Fitting a nanobody to a YodL-like protein

A phenylalanine sits in a loop of the target, a YodL-like protein from Bacillales, and two side chains from the starting nanobody's CDR3 loop rest against it.

Target sequence: MLKELTRIKRREYDVTIFQTPEFRGKKGFQQVYRLNVEALTHEECLESVFRKFNVHDRIPGDFDGRFISTGDILYIDEGRRGQFYYQLKPGGWEEVNRIHIR

Starting nanobody: EVQLVESGGGLVQPGGSLTLSCAASGFSISNFNLAWYRQAPGKKRELVAGINSDGLTFYADSVKGRFTISRDNAKNSVYLQMNSLRAEDTAVYYCAAFEDGEPRRGRTEYWGQGTLVTVSS

Predicted complex (target, then binder):
């Protein structure tokens, strides 16, 4: 009963999208968008954001960044539970440390 | 002149397969994200599958496991392999190219004229 309710409960993740000013840039990442994403895991959250920002019918009207592509970083802020940075690589999302934004 | 030309559409029975092709001319697809969209009569156009300039793919939930997108930059072409076709896959399929690396408002985009896929007994 409680276990089933806990497994159904999705979380709101506070996600920030970082992109470099120039395509394929290595530094100078800037926040280009911030949104809440409902998901069960970080993996689901990252996949949801990637699909949303590569599908025209779901891109928010106030988003003026590039399509999310290799090199871009998603930041998930879980407050006291931690801060997590993921960079998109050819093999998928890879957790990186904060210094990659520099 | 810039063009995207789709081909390979046709009539197929449920459970069948088709391969759609999209040939680009007048520009190189190398720095473009490529996608297939479809539109059934009276419905909104929807994303089917996409492949970014680095080869990463994404799919609509309704086609995952049945459709495969691929690109061949040397032939300046993008493909959609459609397997296990269903009646609800009946639509006009459009190839689209979106310039990668540009902000959404400044991004060059190109669209094909479409190819009809009909899945019927």
């Amino acid at each position: 009963m409680l276990k089933e309710l806990t497994r159904i409960k999705r979380r709101e993740y506070d996600v920030t999208i970082f992109q470099t000013p120039e395509f394929r840039g290595k530094k100078g990442f800037q926040q280009v968008y911030r949104l809440n994403v409902e998901a069960l895991t970080h993996e689901e959250c990252l996949e949801s954001v990637f699909r949303k920002f590569n599908v025209h019918d779901r891109i928010p009207g106030d988003f003026d960044g590039r399509f999310i592509s290799t090199g871009d970083i998603l930041y998930i802020d879980e407050g006291r539970r931690g801060q997590f940075y993921y960079q998109l690589k050819p093999g998928g999302w890879e957790e990186v440390n904060r210094i990659h934004i520099r | 002149e810039v063009q995207l030309v789709e081909s390979g559409g046709g009539l197929v029975q449920p459970g069948g397969s088709l391969t759609l092709s999209c040939a680009a001319s007048g520009f190189s697809i190398s720095n473009f994200n490529l996608a297939w969209y479809r539109q059934a009569p009276g419905k909104k156009r929807e994303l089917v599958a996409g492949i970014n300039s680095d080869g990463l793919t994404f799919y609509a939930d309704s086609v995952k496991g049945r459709f495969t997108i691929s690109r061949d930059n040397a032939k300046n072409s993008v493909y959609l392999q459609m397997n296990s076709l269903r009646a609800e896959d009946t639509a006009v399929y459009y190839c689209a190219a979106f310039e990668d690396g540009e902000p959404r408002r400044g991004r060059t985009e190109y669209w094909g004229q479409g190819t009809l896929v009909t899945v019927s007994s």

Numbering runs sequentially along each chain, not by an antibody scheme. All structures and outcomes here are computed, and none is measured. Each step mutates the template, meaning the best design so far.

Step 1. Binder D100 lies against target F23, and binder P103 only grazes target D64, G65 and R66. Would D to A at position 100, with P to T at position 103, make the binder better?

Prediction: Probably, yes, by a wide margin, and this variant becomes the template. A100 keeps the F23 contact and T103 settles against target D64 and G65, although binder K64 loses its salt bridge to target E47. Replacing a rigid proline may let CDR3 fit more closely, but either mutation could be responsible.

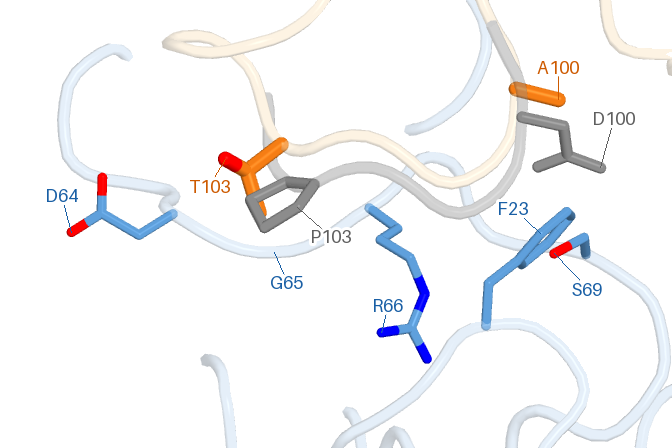
D to A at position 100 and P to T at position 103, old side chains gray and new ones orange, with target F23, D64 and G65 in blue. Each close-up shows one of several predicted models, with close polar atoms joined by dashes; some don't hold up in repeat predictions, and the text doesn't count them.

Step 2. In the new template, binder R104 hydrogen-bonds to the backbone of target P60 and G61, while binder R105 has no steady partner. What do R to M at position 104 and R to N at position 105 mean for target engagement?

Prediction: Probably no change, so the template stays. M104 packs against target I59, F63, R66 and F67 and bonds backbone to backbone with G65, while N105 brushes D64. New packing plausibly offsets the lost hydrogen bonds.

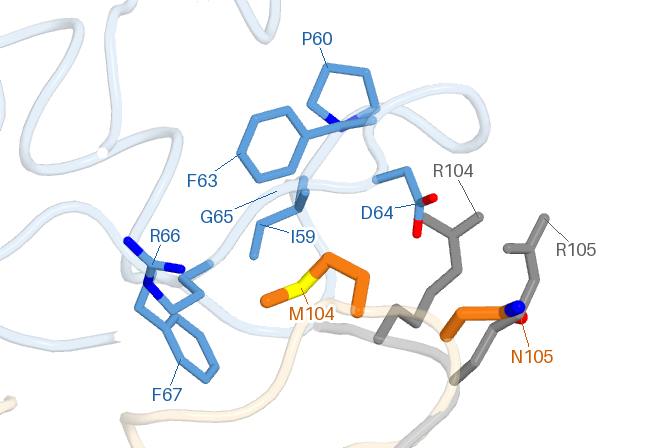
R to M at position 104 and R to N at position 105, near target I59, F63, D64 and F67.

Step 3. Binder F58 rests on target F50, R51, N54 and V55, and binder T103 on target D64 and G65. Is binding diminished by F to R at position 58 with T to A at position 103?

Prediction: Yes, modelled binding is greatly diminished. The new arginine loses N54 and V55 and brings positive charge close to R51, while A103 hardly reaches the target. Repulsion and lost packing may both contribute.

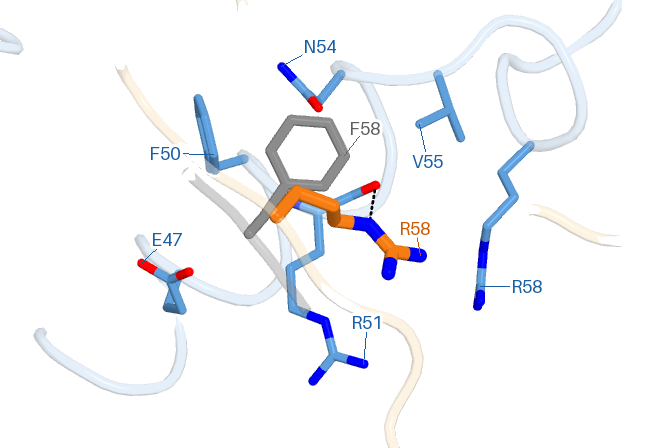
F to R at position 58, near target F50, R51, N54 and V55.

Step 4. Binder D54 forms a salt bridge with target R24 and hydrogen-bonds to target T70, while binder R104 bonds to the target backbone. Do D to L at position 54 and R to Y at position 104 represent an improvement in binding?

Prediction: No, a large regression is expected. Y104 gains packing on target H56, I59, F63 and F67, but L54 merely leans on T70. Leucine cannot replace the carboxylate's polar bonds, which may outweigh the tyrosine's gains.

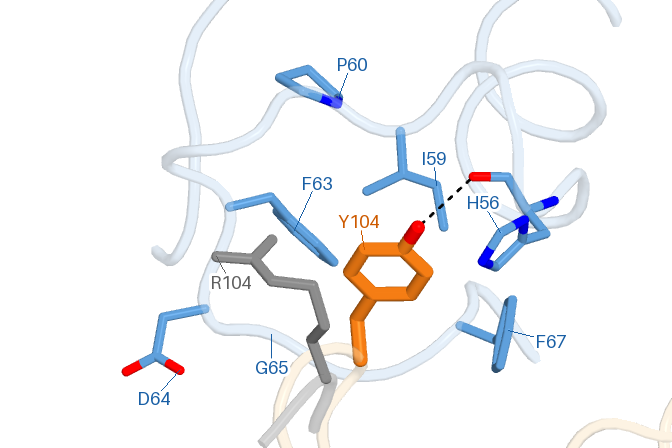
R to Y at position 104, near target H56, I59, F63 and F67.

Step 5. Binder S53 hydrogen-bonds to target R24, and binder A100 touches target F23. Is S to G at position 53, with A to E at position 100, affinity-enhancing, affinity-reducing or affinity-neutral?

Prediction: Affinity-neutral in the model, and the template is kept. G53 gives up the R24 bond, which therefore seems dispensable. E100 still lies against F23, so a negative charge appears tolerable there.

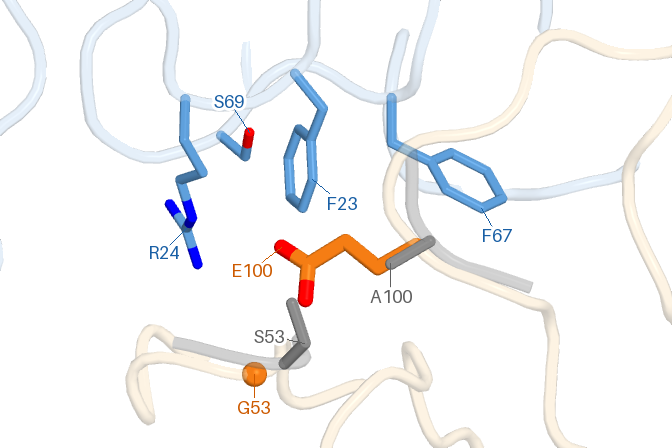
S to G at position 53 and A to E at position 100, near target F23 and R24.

Step 6. Binder S53 bonds to target R24, binder L56 nestles among target F50, L88 and P90, and binder R107 lies on target F67. What do S to A at position 53, L to S at position 56 and R to L at position 107 do to affinity?

Prediction: They sharply reduce predicted affinity. No reliable bound arrangement emerges, so new contacts cannot be read. One possibility is that a small, polar serine cannot cover the hydrophobic patch that suits leucine.

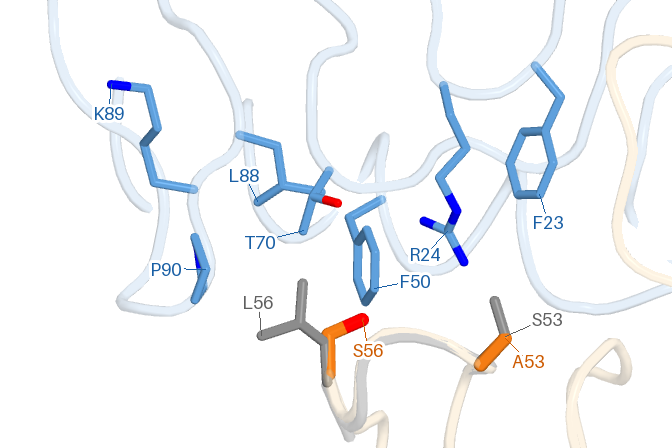
S to A at position 53 and L to S at position 56, laid onto the template's pose near target R24, F50, L88 and P90.

Step 7. Binder N33 hydrogen-bonds to target N54, binder T57 skims target F50, and binder R105 lacks a stable contact. Would N to P at position 33, T to V at position 57 and R to Q at position 105 make the binder better?

Prediction: Probably not; it looks far worse. The variant cannot be placed on the target with confidence. Proline lacks asparagine's hydrogen-bonding side chain and could distort CDR1, though its effect is not isolated.

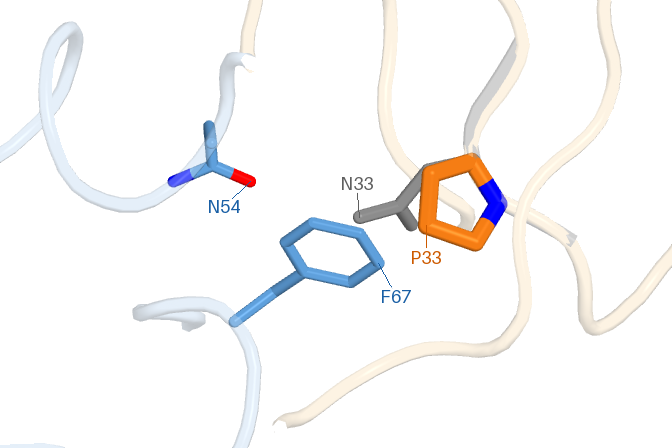
N to P at position 33, laid onto the template's pose near target N54 and F67.

Step 8. Binder N33 again starts bonded to target N54, with binder R105 unengaged. What is the consequence for target engagement of N to W at position 33 and R to N at position 105?

Prediction: Probably much weaker engagement. W33 bonds to target N54 and packs against N54, V55 and F67, so the contacts do not explain the decline. Since N105 also appears in the neutral step 2, tryptophan's bulk is the likelier cause.

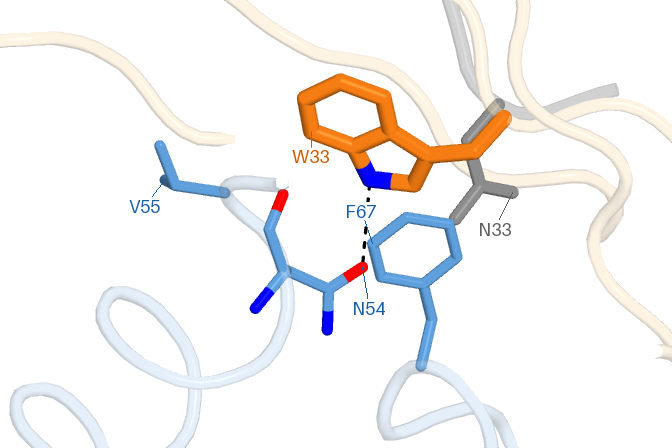
N to W at position 33, near target N54, V55 and F67.

Step 9. Binder E102 grazes target R66, and binder R104 bonds to the backbone of target P60 and G61. Is binding diminished by E to Q at position 102 with R to P at position 104?

Prediction: Yes, computed binding is diminished. Both new residues make only glancing contacts, and binder T103 slips off target G65. Proline cannot donate hydrogen bonds, so it probably suits this stretch of target backbone poorly.

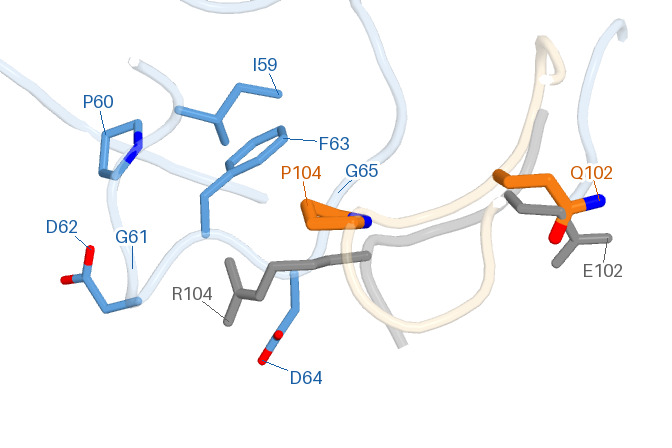
E to Q at position 102 and R to P at position 104, near target P60, G61 and G65.

Step 10. Binder N33 bonds to target N54, and binder T103 rests on target D64 and G65. Do N to L at position 33 and T to E at position 103 improve binding?

Prediction: No; predicted binding is neither better nor worse, and the template stands. L33 trades the hydrogen bond for packing on target N54 and F67. E103 keeps G65 but loses the similarly charged D64, and binder A100 leaves target F23. Gains and losses may cancel.

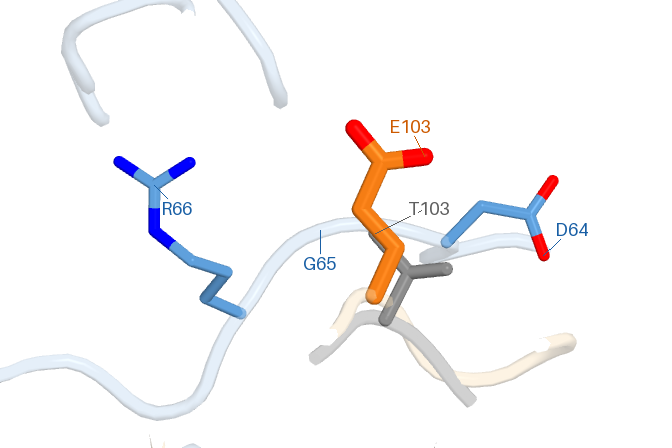
T to E at position 103, near target D64, G65 and R66.

Step 11. Binder S53 bonds to target R24, binder E99 brushes target F67, and binder R104 bonds to target P60 and G61. Are S to G at position 53, E to D at position 99 and R to P at position 104 together affinity-enhancing, affinity-reducing or affinity-neutral?

Prediction: Strongly affinity-reducing, as modelled. G53 and D99 hold no steady contact, P104 only packs against target D64, and binder F58 and Y59 lose target R51. The proline is a suspect, as in step 9, and the shortened acid may add to the loss.

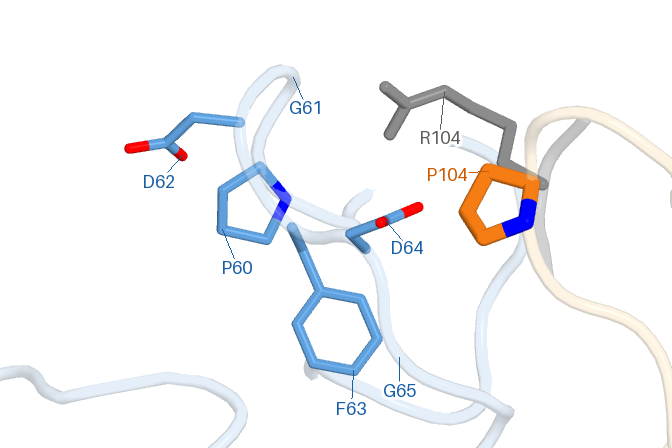
R to P at position 104, near target P60, G61 and D64.

Step 12. Binder S53 and D54 both engage target R24, D54 also holds target T70, and the backbone of binder Y59 bonds to target R51. What do S to A at position 53, D to R at position 54 and Y to I at position 59 do to affinity?

Prediction: They are expected to reduce it greatly. The modelled complex is too uncertain to show contacts. Reversing the charge that faces R24 would turn attraction into repulsion, a plausible cause that agrees with step 4.

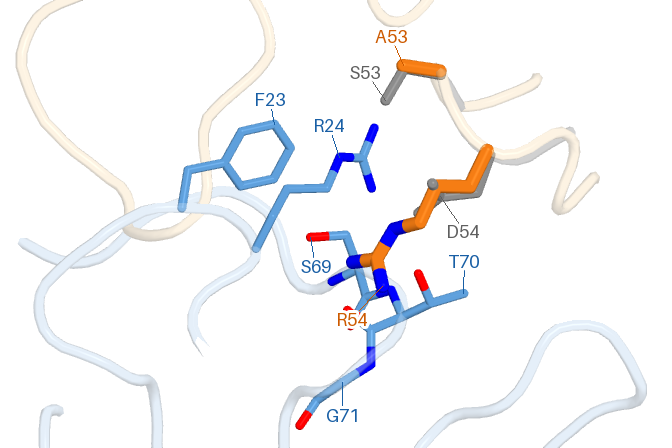
S to A at position 53 and D to R at position 54, laid onto the template's pose near target R24 and T70.

Step 13. Binder N33 pairs with target N54, and binder T103 with target D64 and G65. Would N to D at position 33 and T to S at position 103 make the binder better?

Prediction: Probably not; it looks much worse. Both new side chains scarcely reach their partners, and binder F98 comes off target F67. Threonine's methyl group may help packing, and a charge at position 33 may sit poorly near F67.

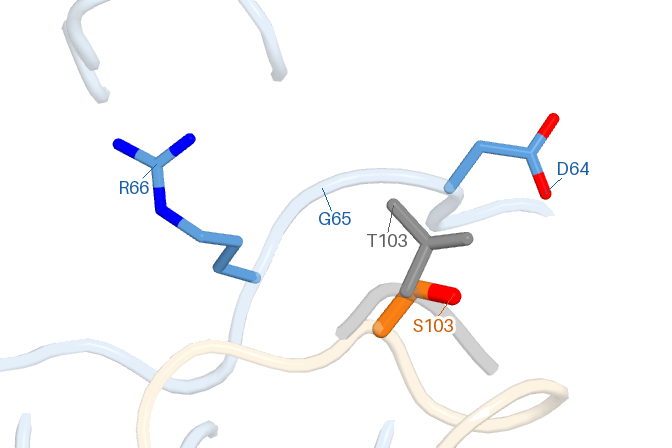
T to S at position 103, near target D64, G65 and R66.

Step 14. Binder N52 lightly touches target F50, N54, I68 and S69, and binder S53 bonds to target R24. How do N to F at position 52 and S to E at position 53 affect target engagement?

Prediction: Engagement is probably far weaker. F52 packs against F50 and S69, and E53 forms a salt bridge with R24. However, binder N33 loses its bond to target N54, binder D54 its bond to the target T70 backbone, and binder F58 its contact with target R51. The large ring may displace its neighbours.

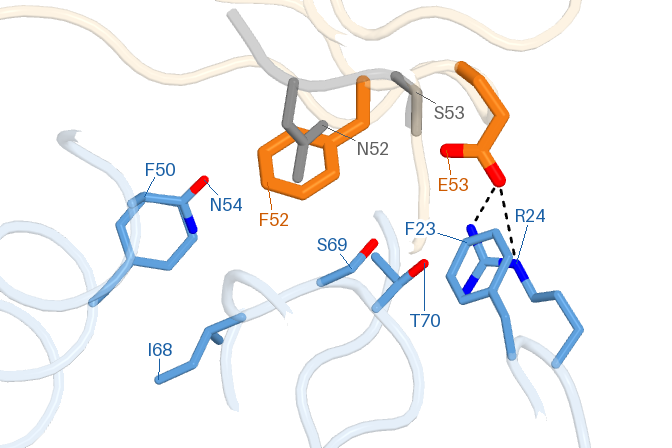
N to F at position 52 and S to E at position 53, near target R24, F50 and S69.

Step 15. Binder E99 skims target F67, binder A100 rests on target F23, and binder R107 lies against F67. Is binding diminished by E to R at position 99, A to L at position 100 and R to Y at position 107?

Prediction: Yes, predicted binding falls steeply. R99 remains marginal, L100 moves to target R66 and F67, and Y107 bonds to target H56. Binder T103 loses target D64 and G65, suggesting that the mutations jointly shift CDR3 into a poorer fit.

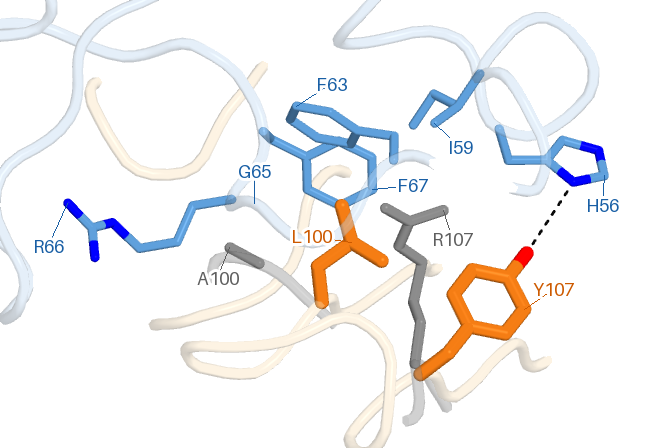
A to L at position 100 and R to Y at position 107, with the template laid onto the new pose near target H56, R66 and F67.

Step 16. Binder N33 bonds to target N54, binder G101 grazes target F23 and R66, and binder E102 grazes R66. Do N to L at position 33, G to S at position 101 and E to Q at position 102 represent an improvement in binding?

Prediction: Yes, a computed improvement, and this variant becomes the template. L33 packs against target N54 and F67, S101 meets F23, and Q102 stays peripheral. Binder R104, R105 and R107 gain hydrogen bonds to target D64 or G65, while bonds to target R51 and G61 are lost. CDR3 may sit more snugly, but no single mutation can be credited.

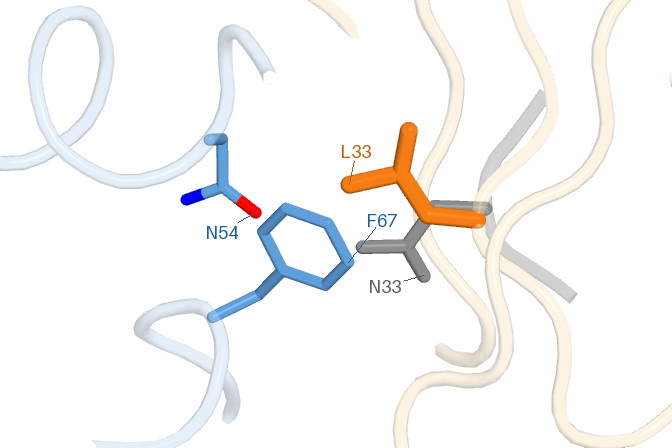
N to L at position 33, near target N54 and F67.

Step 17. Binder F98 lies against target H56 and F67, and binder T103 against target D64 and G65. Is F to T at position 98, with T to D at position 103, affinity-enhancing, affinity-reducing or affinity-neutral?

Prediction: Strongly affinity-reducing in the model. T98 keeps only F67 and D103 only G65. Binder Y37 loses its bond to target D57, and binder R104 those to target I59 and P60. Removing the ring and placing an acid beside D64 could both hurt.

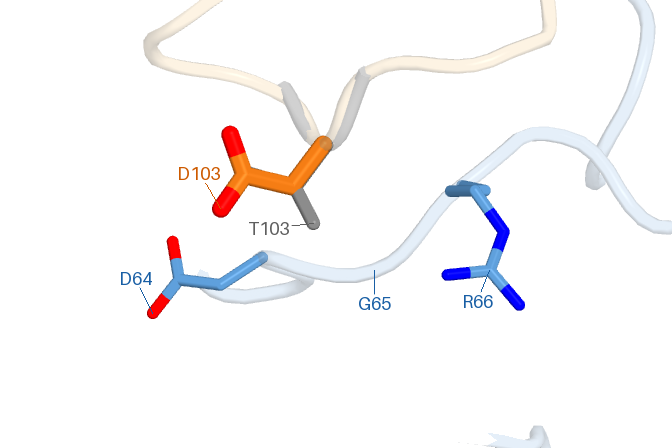
T to D at position 103, near target D64, G65 and R66.

Step 18. Binder G55 has no steady target contact, while binder R104 hydrogen-bonds to target I59, P60, D64 and G65. What do G to S at position 55 and R to M at position 104 do to affinity?

Prediction: They greatly reduce expected affinity, leaving no trustworthy pose to inspect. M104 is tolerated in step 2, so CDR2 may need glycine's backbone freedom, although R104 could matter more in this template.

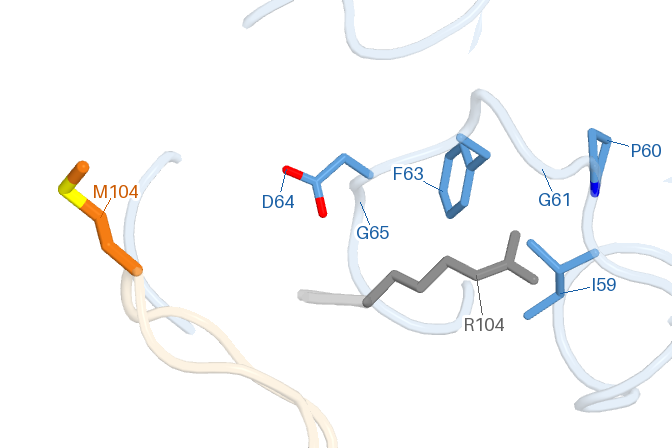
R to M at position 104, laid onto the template's pose near target I59, P60, D64 and G65.

The best design overall comes from step 16 and is predicted to be far better than the start. It carries A100 and T103 from step 1, together with L33, S101 and Q102.

Final nanobody: EVQLVESGGGLVQPGGSLTLSCAASGFSISNFLLAWYRQAPGKKRELVAGINSDGLTFYADSVKGRFTISRDNAKNSVYLQMNSLRAEDTAVYYCAAFEASQTRRGRTEYWGQGTLVTVSS

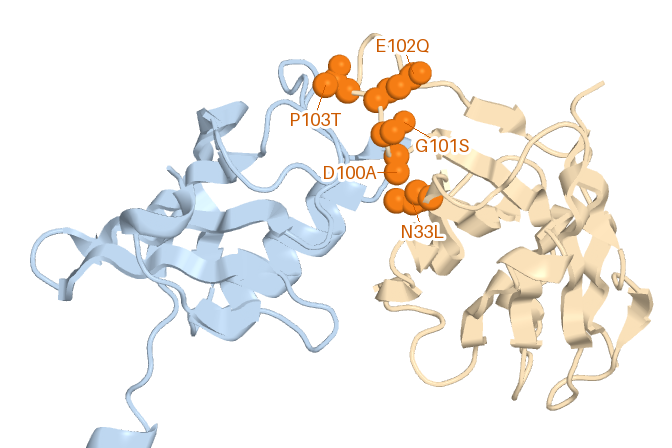
The whole final complex, with the target pale blue, the binder pale orange and the side chains that differ from the start as orange spheres.

Because every step combines mutations, the preferences of single positions are inferences. In the binder's CDR2, the predictions favor aspartate at 54 to meet target R24 and T70, glycine at 55, and hydrophobic leucine at 56 and phenylalanine at 58 around target F50. Around target F67, they favor an aromatic ring at binder position 98, arginine at 107 and a medium-sized, uncharged residue such as leucine at 33. Elsewhere in CDR3, they favor small residues at 100 and 101 against target F23, threonine at 103, and hydrogen-bonding arginine at 104 along the target loop from I59 to G65.

The predictions disfavor positive charge at binder positions 54 and 58, which face target arginines, as well as proline at 33 or 104, bulky rings at 33 or 52, and small polar replacements at 56 or 98. New contacts from a larger side chain do not by themselves signal a better design, especially when neighbouring residues lose theirs.